# Side-chain changes in a nanobody against a Pseudidiomarina toxin

The target is a toxin from Pseudidiomarina: MLSYKFTSQALADLIEIREYSQSHWGSKQSDTYSQQIETALHLLSEFPDLGRVYSELDNSFRGYSVSSQIIFYRVNKNILVVHGILHQRMLPHRILTDSKENK

The starting nanobody, numbered sequentially along its chain: EVQLVESGGGLVQPGGSLTLSCAASGFTFSDYIMAWYRQAPGKKRELVAGILTNGSTRYADSVKGRFTISRDNAKNSVYLQMNSLRAEDTAVYYCAAILPLEGPGGNDRYWGQGTLVTVSS

Predicted structure:
Amino acid sequence: MLSYKFTSQALADLIEIREYSQSHWGSKQSDTYSQQIETALHLLSEFPDLGRVYSELDNSFRGYSVSSQIIFYRVNKNILVVHGILHQRMLPHRILTDSKENK
Amino acid sequence: EVQLVESGGGLVQPGGSLTLSCAASGFTFSDYIMAWYRQAPGKKRELVAGILTNGSTRYADSVKGRFTISRDNAKNSVYLQMNSLRAEDTAVYYCAAILPLEGPGGNDRYWGQGTLVTVSS
Repeated sequence: MLSYKFTSQALADLIEIREYSQSHWGSKQSDTYSQQIETALHLLSEFPDLGRVYSELDNSFRGYSVSSQIIFYRVNKNILVVHGILHQRMLPHRILTDSKENK
Repeated sequence: EVQLVESGGGLVQPGGSLTLSCAASGFTFSDYIMAWYRQAPGKKRELVAGILTNGSTRYADSVKGRFTISRDNAKNSVYLQMNSLRAEDTAVYYCAAILPLEGPGGNDRYWGQGTLVTVSS
């Protein structure tokens, strides 16, 4: 079972999604979304190969769908690193650009 | 009604082998990750082996090379072949069925009742 962590940008993504959900559907729905993300991260920590490879980013990135969002992650030294959480209709190129800038 | 029924547990000598079976009903078997967990007295339940819907497998480091998980979607069954058994493999083994999240509402996780494996001289 891997440990997991968020990059600064992935944490910002989560905060933005929670705020959007809370303003449109209320705090109960926002809390439900947070639980779904946590449940998905727990599952990915047990089965990191569950997400599909996103070769359009590079071959080290995987994506896993939760509701209308995709968790973008990779495994570095037995740590699952979440690089972003984007709506499924968004172009994922930002994930690669942000990773390079954040070193 | 979802049911998972384990069988194949028992007493075995160190170095011996057992095959655990889990028969599933009440859900679309091919949509679920199937897994074996174990819990020794005084320890947390831990993942032993899992098999994804696409057939990919994953093992705990402590069992890698000794245990093999397989599934038969036509028989709605998952198996754990356990070879070269050791005293530290003594535990209650649980079959689990896990619906991966691919959309809203998916996170069902079901457990069997468990089957005891005792490895002792």

However plausible they seem, all structures and binding effects here are computed, not measured.

## 1. P104T and G106Q

Neither P104 nor G106, in the binder's CDR3 loop, has a steady partner on the target, so can P104T and G106Q matter?

Together they are predicted to boost binding greatly, giving the best design so far, from which the next round starts. T104 only brushes target Q36 and S65–S67, and Q106 grazes Q36 and T39. Elsewhere, binder P100 gains contact with target L43, and binder G103 forms a backbone hydrogen bond with target S67. The benefit may come from how the whole loop settles.

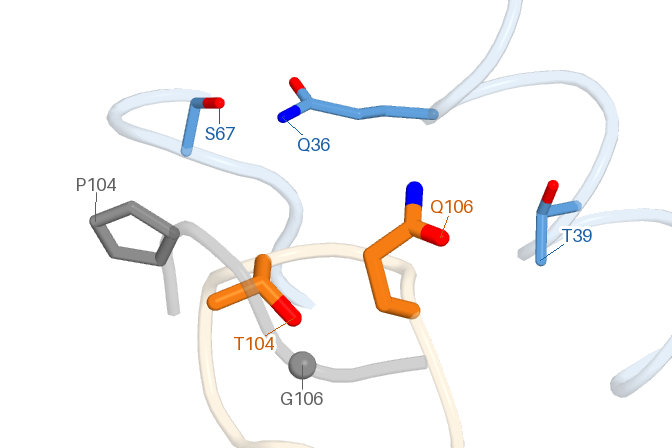
P104T and G106Q near target Q36, T39 and S67, with old side chains gray, new ones orange and target residues blue. These views use one predicted model apiece and draw its polar contacts as dashes; the discussion ignores those that don't recur across predictions.

## 2. R58N, Q106G and N107Y

R58, in CDR2, hydrogen-bonds to the backbone of target E46 and lies against F47 and P48. Binder Q106 grazes target Q36 and T39, while N107 meets target L43. What follows from R58N, Q106G and N107Y?

The modelled interaction gets stronger, and all three changes carry forward. N58 keeps the hydrogen bond, G106 skims target T39, and Y107 covers both T39 and L43, perhaps burying more nonpolar surface. Binder A35 also meets target F47, and binder D61 hydrogen-bonds to target N78.

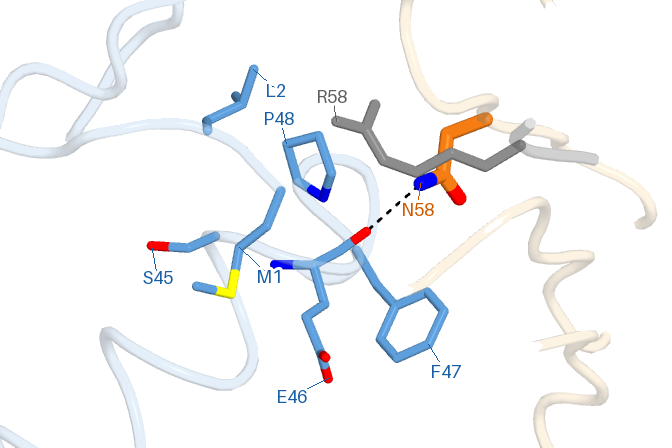
R58N beside target E46, F47 and P48.

## 3. I33V and Y107M

I33, in CDR1, rests on target F47 and L50, and Y107 on target T39 and L43. How do the nonpolar replacements I33V and Y107M compare?

The variant is predicted to bind worse and is set aside. V33 reaches only F47, and M107 only L43. The lost coverage probably outweighs a new backbone hydrogen bond between binder G105 and target A40.

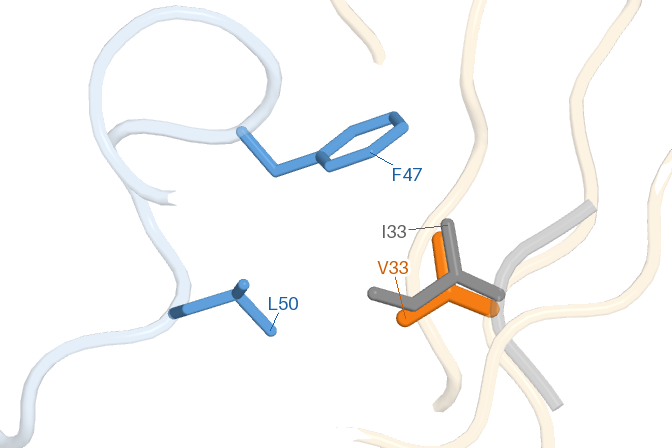
I33V beside target F47 and L50.

## 4. P100Y and Y107M

Binder P100 sits against target L43 and L50, and Y107 against target T39 and L43. What if P100Y adds an aromatic ring while Y107M removes one?

The pair is computed to be strongly unfavorable. Y100 contacts target Y64 instead, and M107 keeps only L43. Binder T104 gains a backbone hydrogen bond to target Q36, but binder S56 loses its bond to target D49. Uncovering the two leucines may contribute.

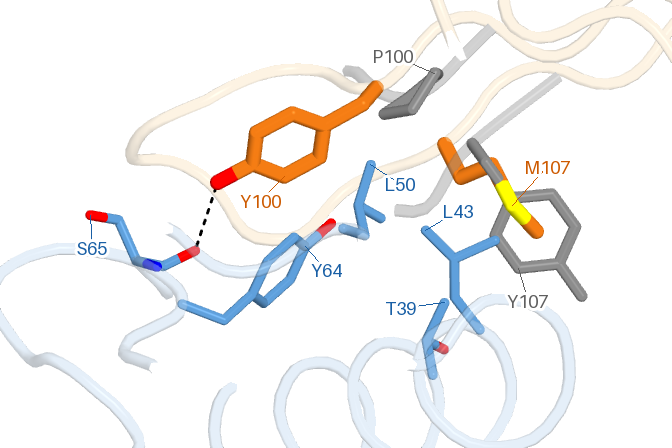
P100Y and Y107M among target T39, L43, L50 and Y64.

## 5. L52H and G103S

L52, in CDR2, touches target F47, D49 and L50, while G103's backbone hydrogen-bonds to target S67. What do L52H and G103S do?

They are predicted to diminish binding sharply. H52 keeps the same neighbors, though its polar ring may suit them less. S103 merely brushes S67, and hydrogen bonds from binder S56 and D61 to target D49 and N78 disappear.

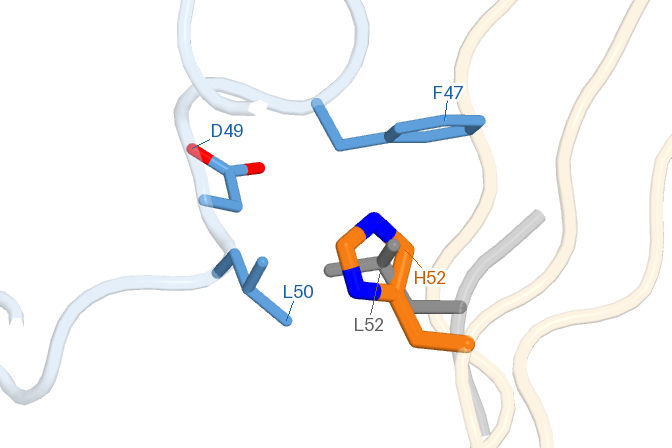
L52H beside target F47, D49 and L50.

## 6. P100Q, G105R and R109K

Binder P100 covers target L43 and L50, G105 lightly touches target Q36, T39, A40 and Y64–V66, and R109 forms a salt bridge with target E46. How do P100Q, G105R and R109K fare?

The modelled interaction gets much weaker. K109 preserves the bridge, but Q100 trades the leucines for a hydrogen bond and contact with target Y64, and R105 finds no steady partner. Arginine probably cannot fit where glycine lies.

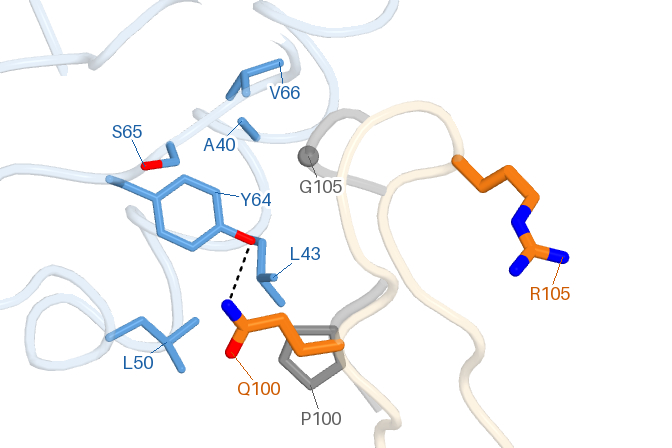
P100Q and G105R among target A40, L43, L50 and Y64.

## 7. S56V and G106Y

S56, in CDR2, hydrogen-bonds to target D49, and G106 just reaches target T39. What comes of S56V and G106Y?

This variant is predicted to bind better and becomes the best design so far. V56 rests against D49 without the hydrogen bond, while Y106 lies along the target helix at Q35, Q36 and T39. Binder T104 and G105 gain backbone hydrogen bonds to target Q36 and A40. The ring plausibly steadies the loop, although neither change is tested alone.

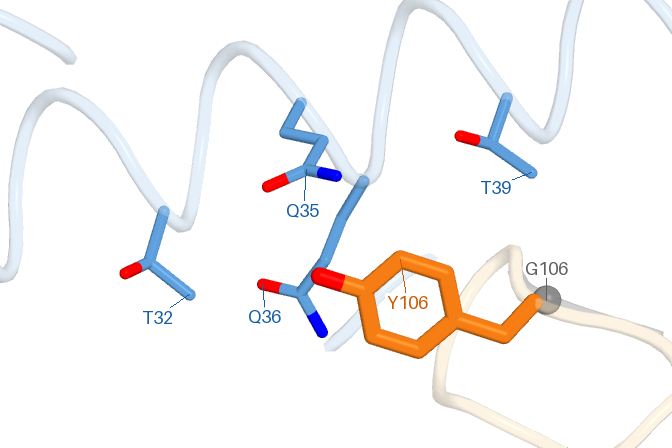
G106Y beside target Q35, Q36 and T39.

## 8. I98M and G105L

Binder I98 touches target F47, and G105 shares a backbone hydrogen bond with target A40. What is the effect of I98M and G105L?

They are computed to be highly unfavorable. No reliable bound arrangement emerges, so contacts cannot explain the result.

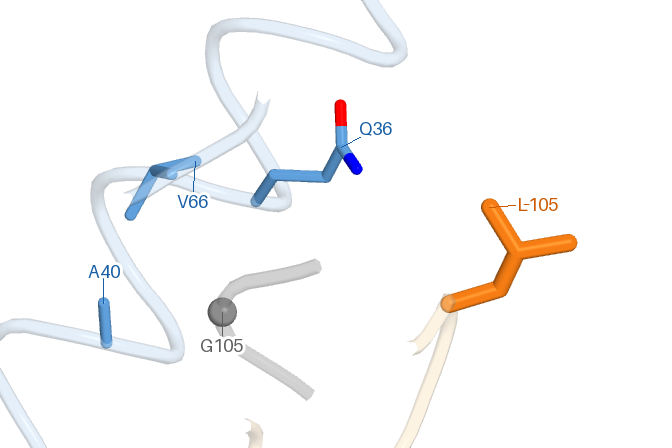
G105L overlaid on the earlier design's pose, near target Q36, A40 and V66.

## 9. Y107A and R109G

Binder Y107 covers target T39 and L43, and R109 pairs with target E46. What happens when Y107A and R109G trim both?

Predicted binding is far worse. A107 scarcely reaches L43, and the salt bridge is gone. Binder L52 and Y106 also lose target L50 and Q35, respectively, suggesting that the loosening spreads.

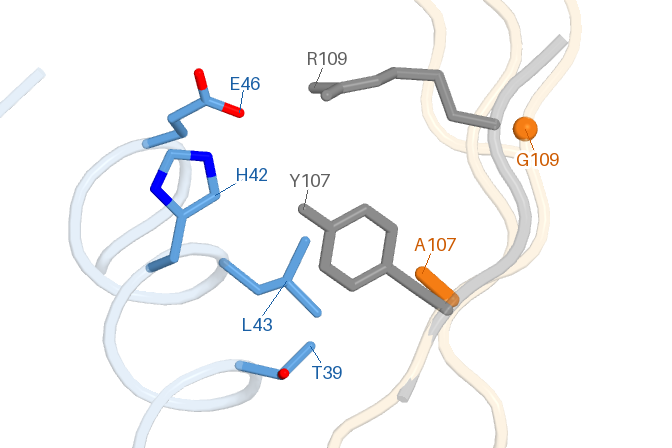
Y107A and R109G near target T39, L43 and E46.

## 10. G105M, Y106L and Y107Q

Binder G105 bonds to target A40, while Y106 and Y107 together span target Q35, Q36, T39 and L43. How does this helix receive G105M, Y106L and Y107Q?

The modelled interaction weakens greatly. M105 meets target T32 and Q36, L106 keeps only T39, and Q107 has no steady contact. Binder A35, P100 and G103 lose their links to target F47, L43 and S67, so the loop probably sits differently.

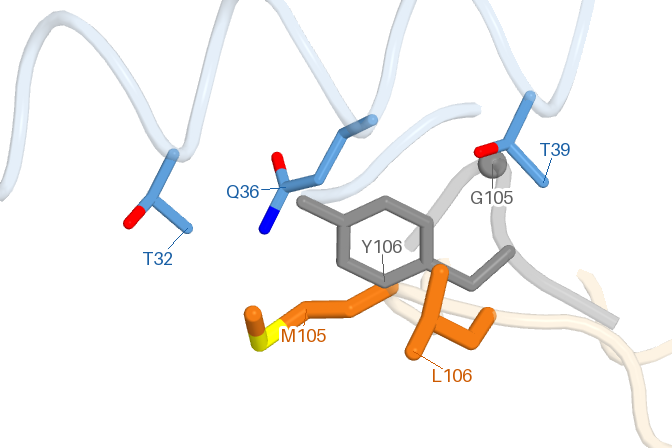
G105M and Y106L near target T32, Q36 and T39, with the old binder overlaid on the new pose.

## 11. G103M and Y107S

Binder G103 bonds backbone to backbone with target S67, and Y107 leans on target T39 and L43. Where do G103M and Y107S lead?

They are predicted to diminish binding severely. M103 has no steady partner, and S107 only grazes T39. Binder E102 gains target Y64, but P100, G105 and Y106 lose their links to target L43, A40 and Q35. Either added bulk or the missing ring could unseat the loop.

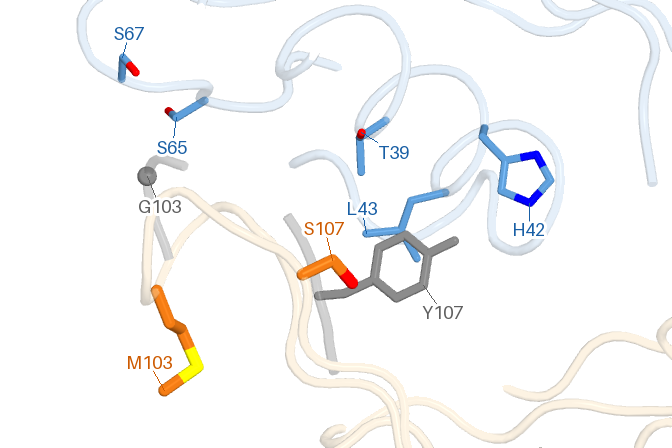
G103M and Y107S near target T39, L43 and S67.

## 12. G50R and G103I

G50, in CDR2, skims target F47, and G103 hydrogen-bonds to target S67. What if G50R and G103I give both side chains?

The variant is predicted to bind far worse and cannot be placed with confidence. Crowding is possible, but there are no dependable contacts to show it.

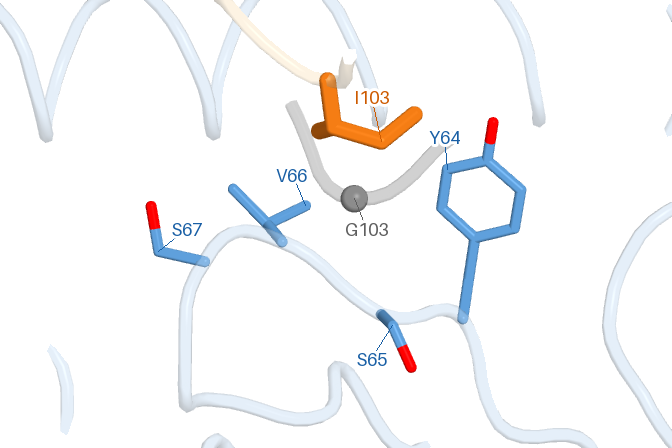
G103I overlaid on the earlier design's pose, near target Y64–S67.

## 13. L52R, N58D and G105S

Binder L52 touches target F47, D49 and L50, while N58 and G105 bond to the backbones of target E46 and A40. How do L52R, N58D and G105S perform?

The trio is computed to be very unfavorable, leaving the binding geometry uncertain. Arginine might pair with target D49, but it brings charge to a nonpolar patch, and D58 might repel target E46.

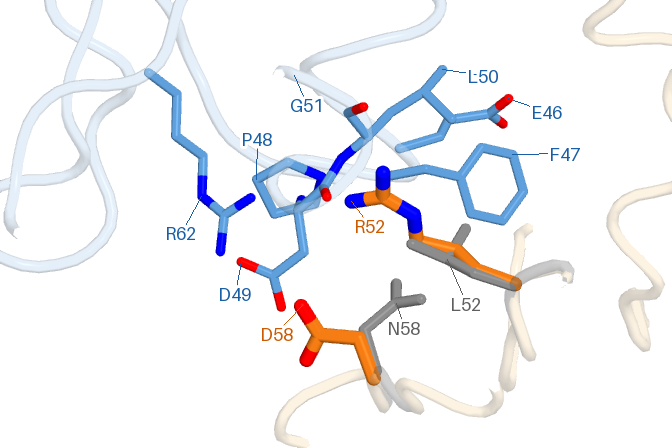
L52R and N58D overlaid on the earlier design's pose, near target E46, F47, D49 and L50.

## 14. I33L, P100A and R109Y

Binder I33 contacts target F47 and L50, P100 contacts target L43 and L50, and R109 bridges to target E46. What do I33L, P100A and R109Y bring?

The modelled interaction becomes much weaker, with no trustworthy complex to inspect. Tyrosine cannot supply the positive charge, and alanine likely covers less surface.

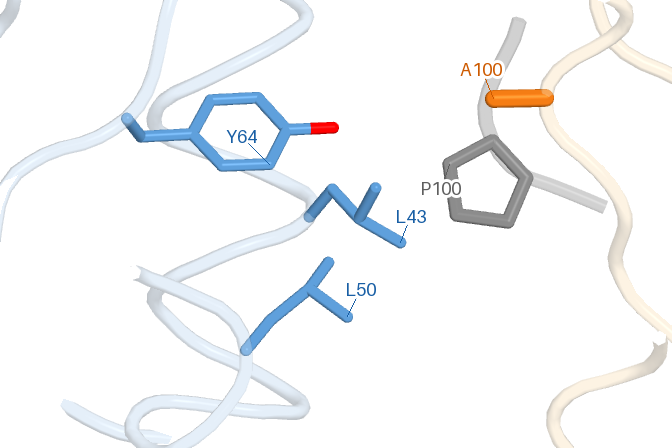
P100A overlaid on the earlier design's pose, near target L43, L50 and Y64.

## 15. I33L, G105D and R109Y

Binder I33 again starts on target F47 and L50, R109 at target E46, and G105 bonded to target A40. What if I33L and R109Y come with G105D?

This set too is predicted to diminish binding greatly, and its placement is unresolved. Keeping P100 is not enough, perhaps because the salt bridge is still missing or aspartate fits poorly beside A40.

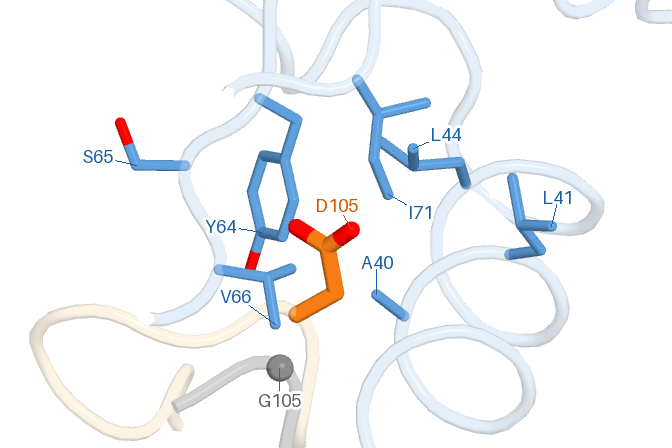
G105D overlaid on the earlier design's pose, near target A40, L44, Y64 and V66.

## 16. L101P and Y106G

Binder L101 now has no steady contact, whereas Y106 lines target Q35, Q36 and T39. How do L101P and Y106G balance out?

The variant is predicted to bind worse. P101 meets target Y64, and binder G103 gains a backbone bond with target S65. However, G106 has no steady partner, and binder P100, T104 and G105 lose their links to target L43, Q36 and A40. This fits the idea that Y106 holds the loop against the helix.

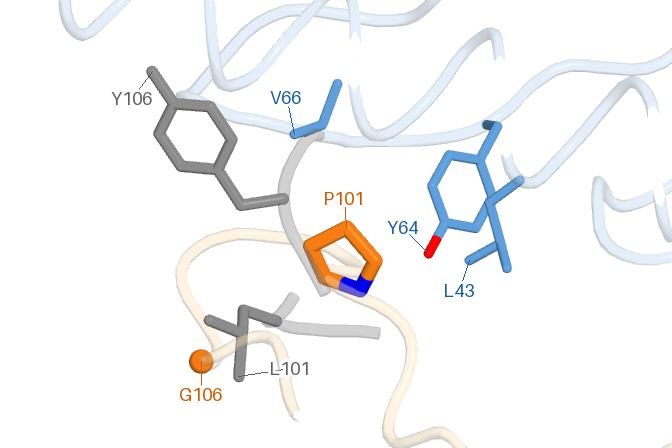
L101P and Y106G with target L43, Y64 and V66, the old binder overlaid on the new pose.

## 17. L52N and I98N

Binder L52 and I98 both touch target F47, and L52 also meets target D49 and L50. What happens with L52N and I98N?

The changes are computed to be strongly unfavorable, and no convincing complex results. Short polar amides are presumably poor partners for the phenylalanine ring.

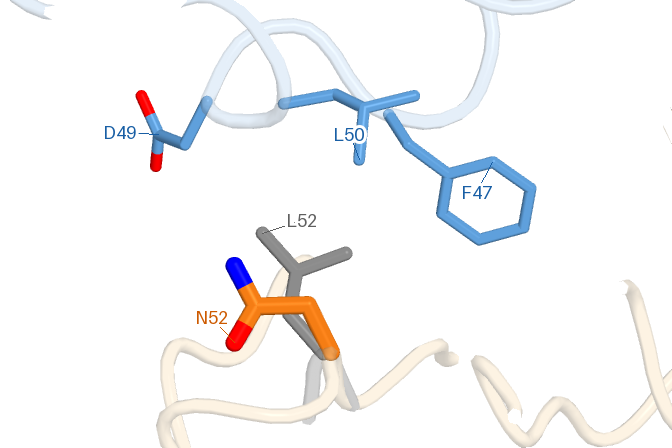
L52N overlaid on the earlier design's pose, near target F47, D49 and L50.

## 18. G103T and G105L

Binder G103 and G105 hydrogen-bond to the backbones of target S67 and A40. Do G103T and G105L affect bonds that use no side chain?

The modelled interaction gets far weaker. Neither new residue holds a steady contact, binder P100 loses target L43, and Y106 loses target Q35 and Q36. Glycine's small size and flexibility probably allow the backbones to meet.

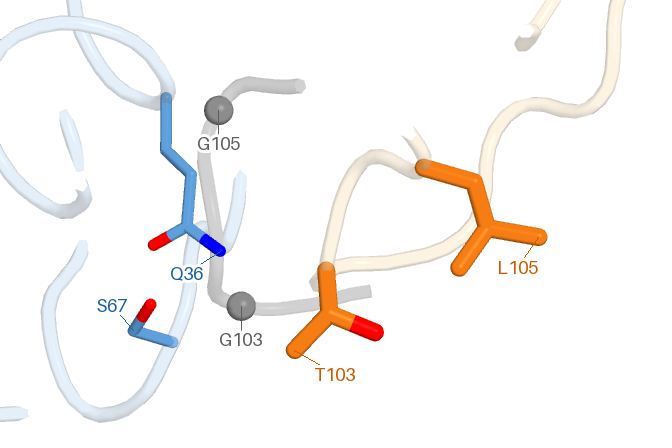
G103T and G105L near target Q36 and S67, with the old binder overlaid on the new pose.

## What this target wants from a binder

The best design overall comes from round 7 and is predicted to bind far better than the start. It carries S56V, R58N, P104T, G106Y and N107Y: EVQLVESGGGLVQPGGSLTLSCAASGFTFSDYIMAWYRQAPGKKRELVAGILTNGVTNYADSVKGRFTISRDNAKNSVYLQMNSLRAEDTAVYYCAAILPLEGTGYYDRYWGQGTLVTVSS

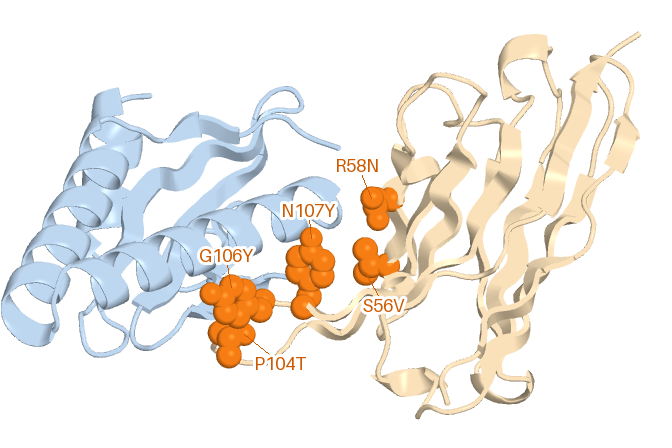
The final complex, with the target pale blue, the binder pale orange and side chains that differ from the start as orange spheres.

The predictions favor nonpolar cover over target L43, F47 and L50, supplied by binder I33, A35, L47, L52, I98 and P100, with V56 alongside at target D49. They favor polar partners for target E46: a positive charge at binder position 109, a hydrogen bond from Y37, and another from N58 to its backbone. In CDR3, they favor tyrosines at 106 and 107 along the target helix, with G103, T104 and G105 making backbone hydrogen bonds.

Because every round combines changes, individual roles remain inferences. With that caution, the predictions argue against adding side chains at binder positions 103 and 105, placing polar or charged groups against target F47, replacing binder P100 or either CDR3 tyrosine on the helix, and giving up the salt bridge to target E46.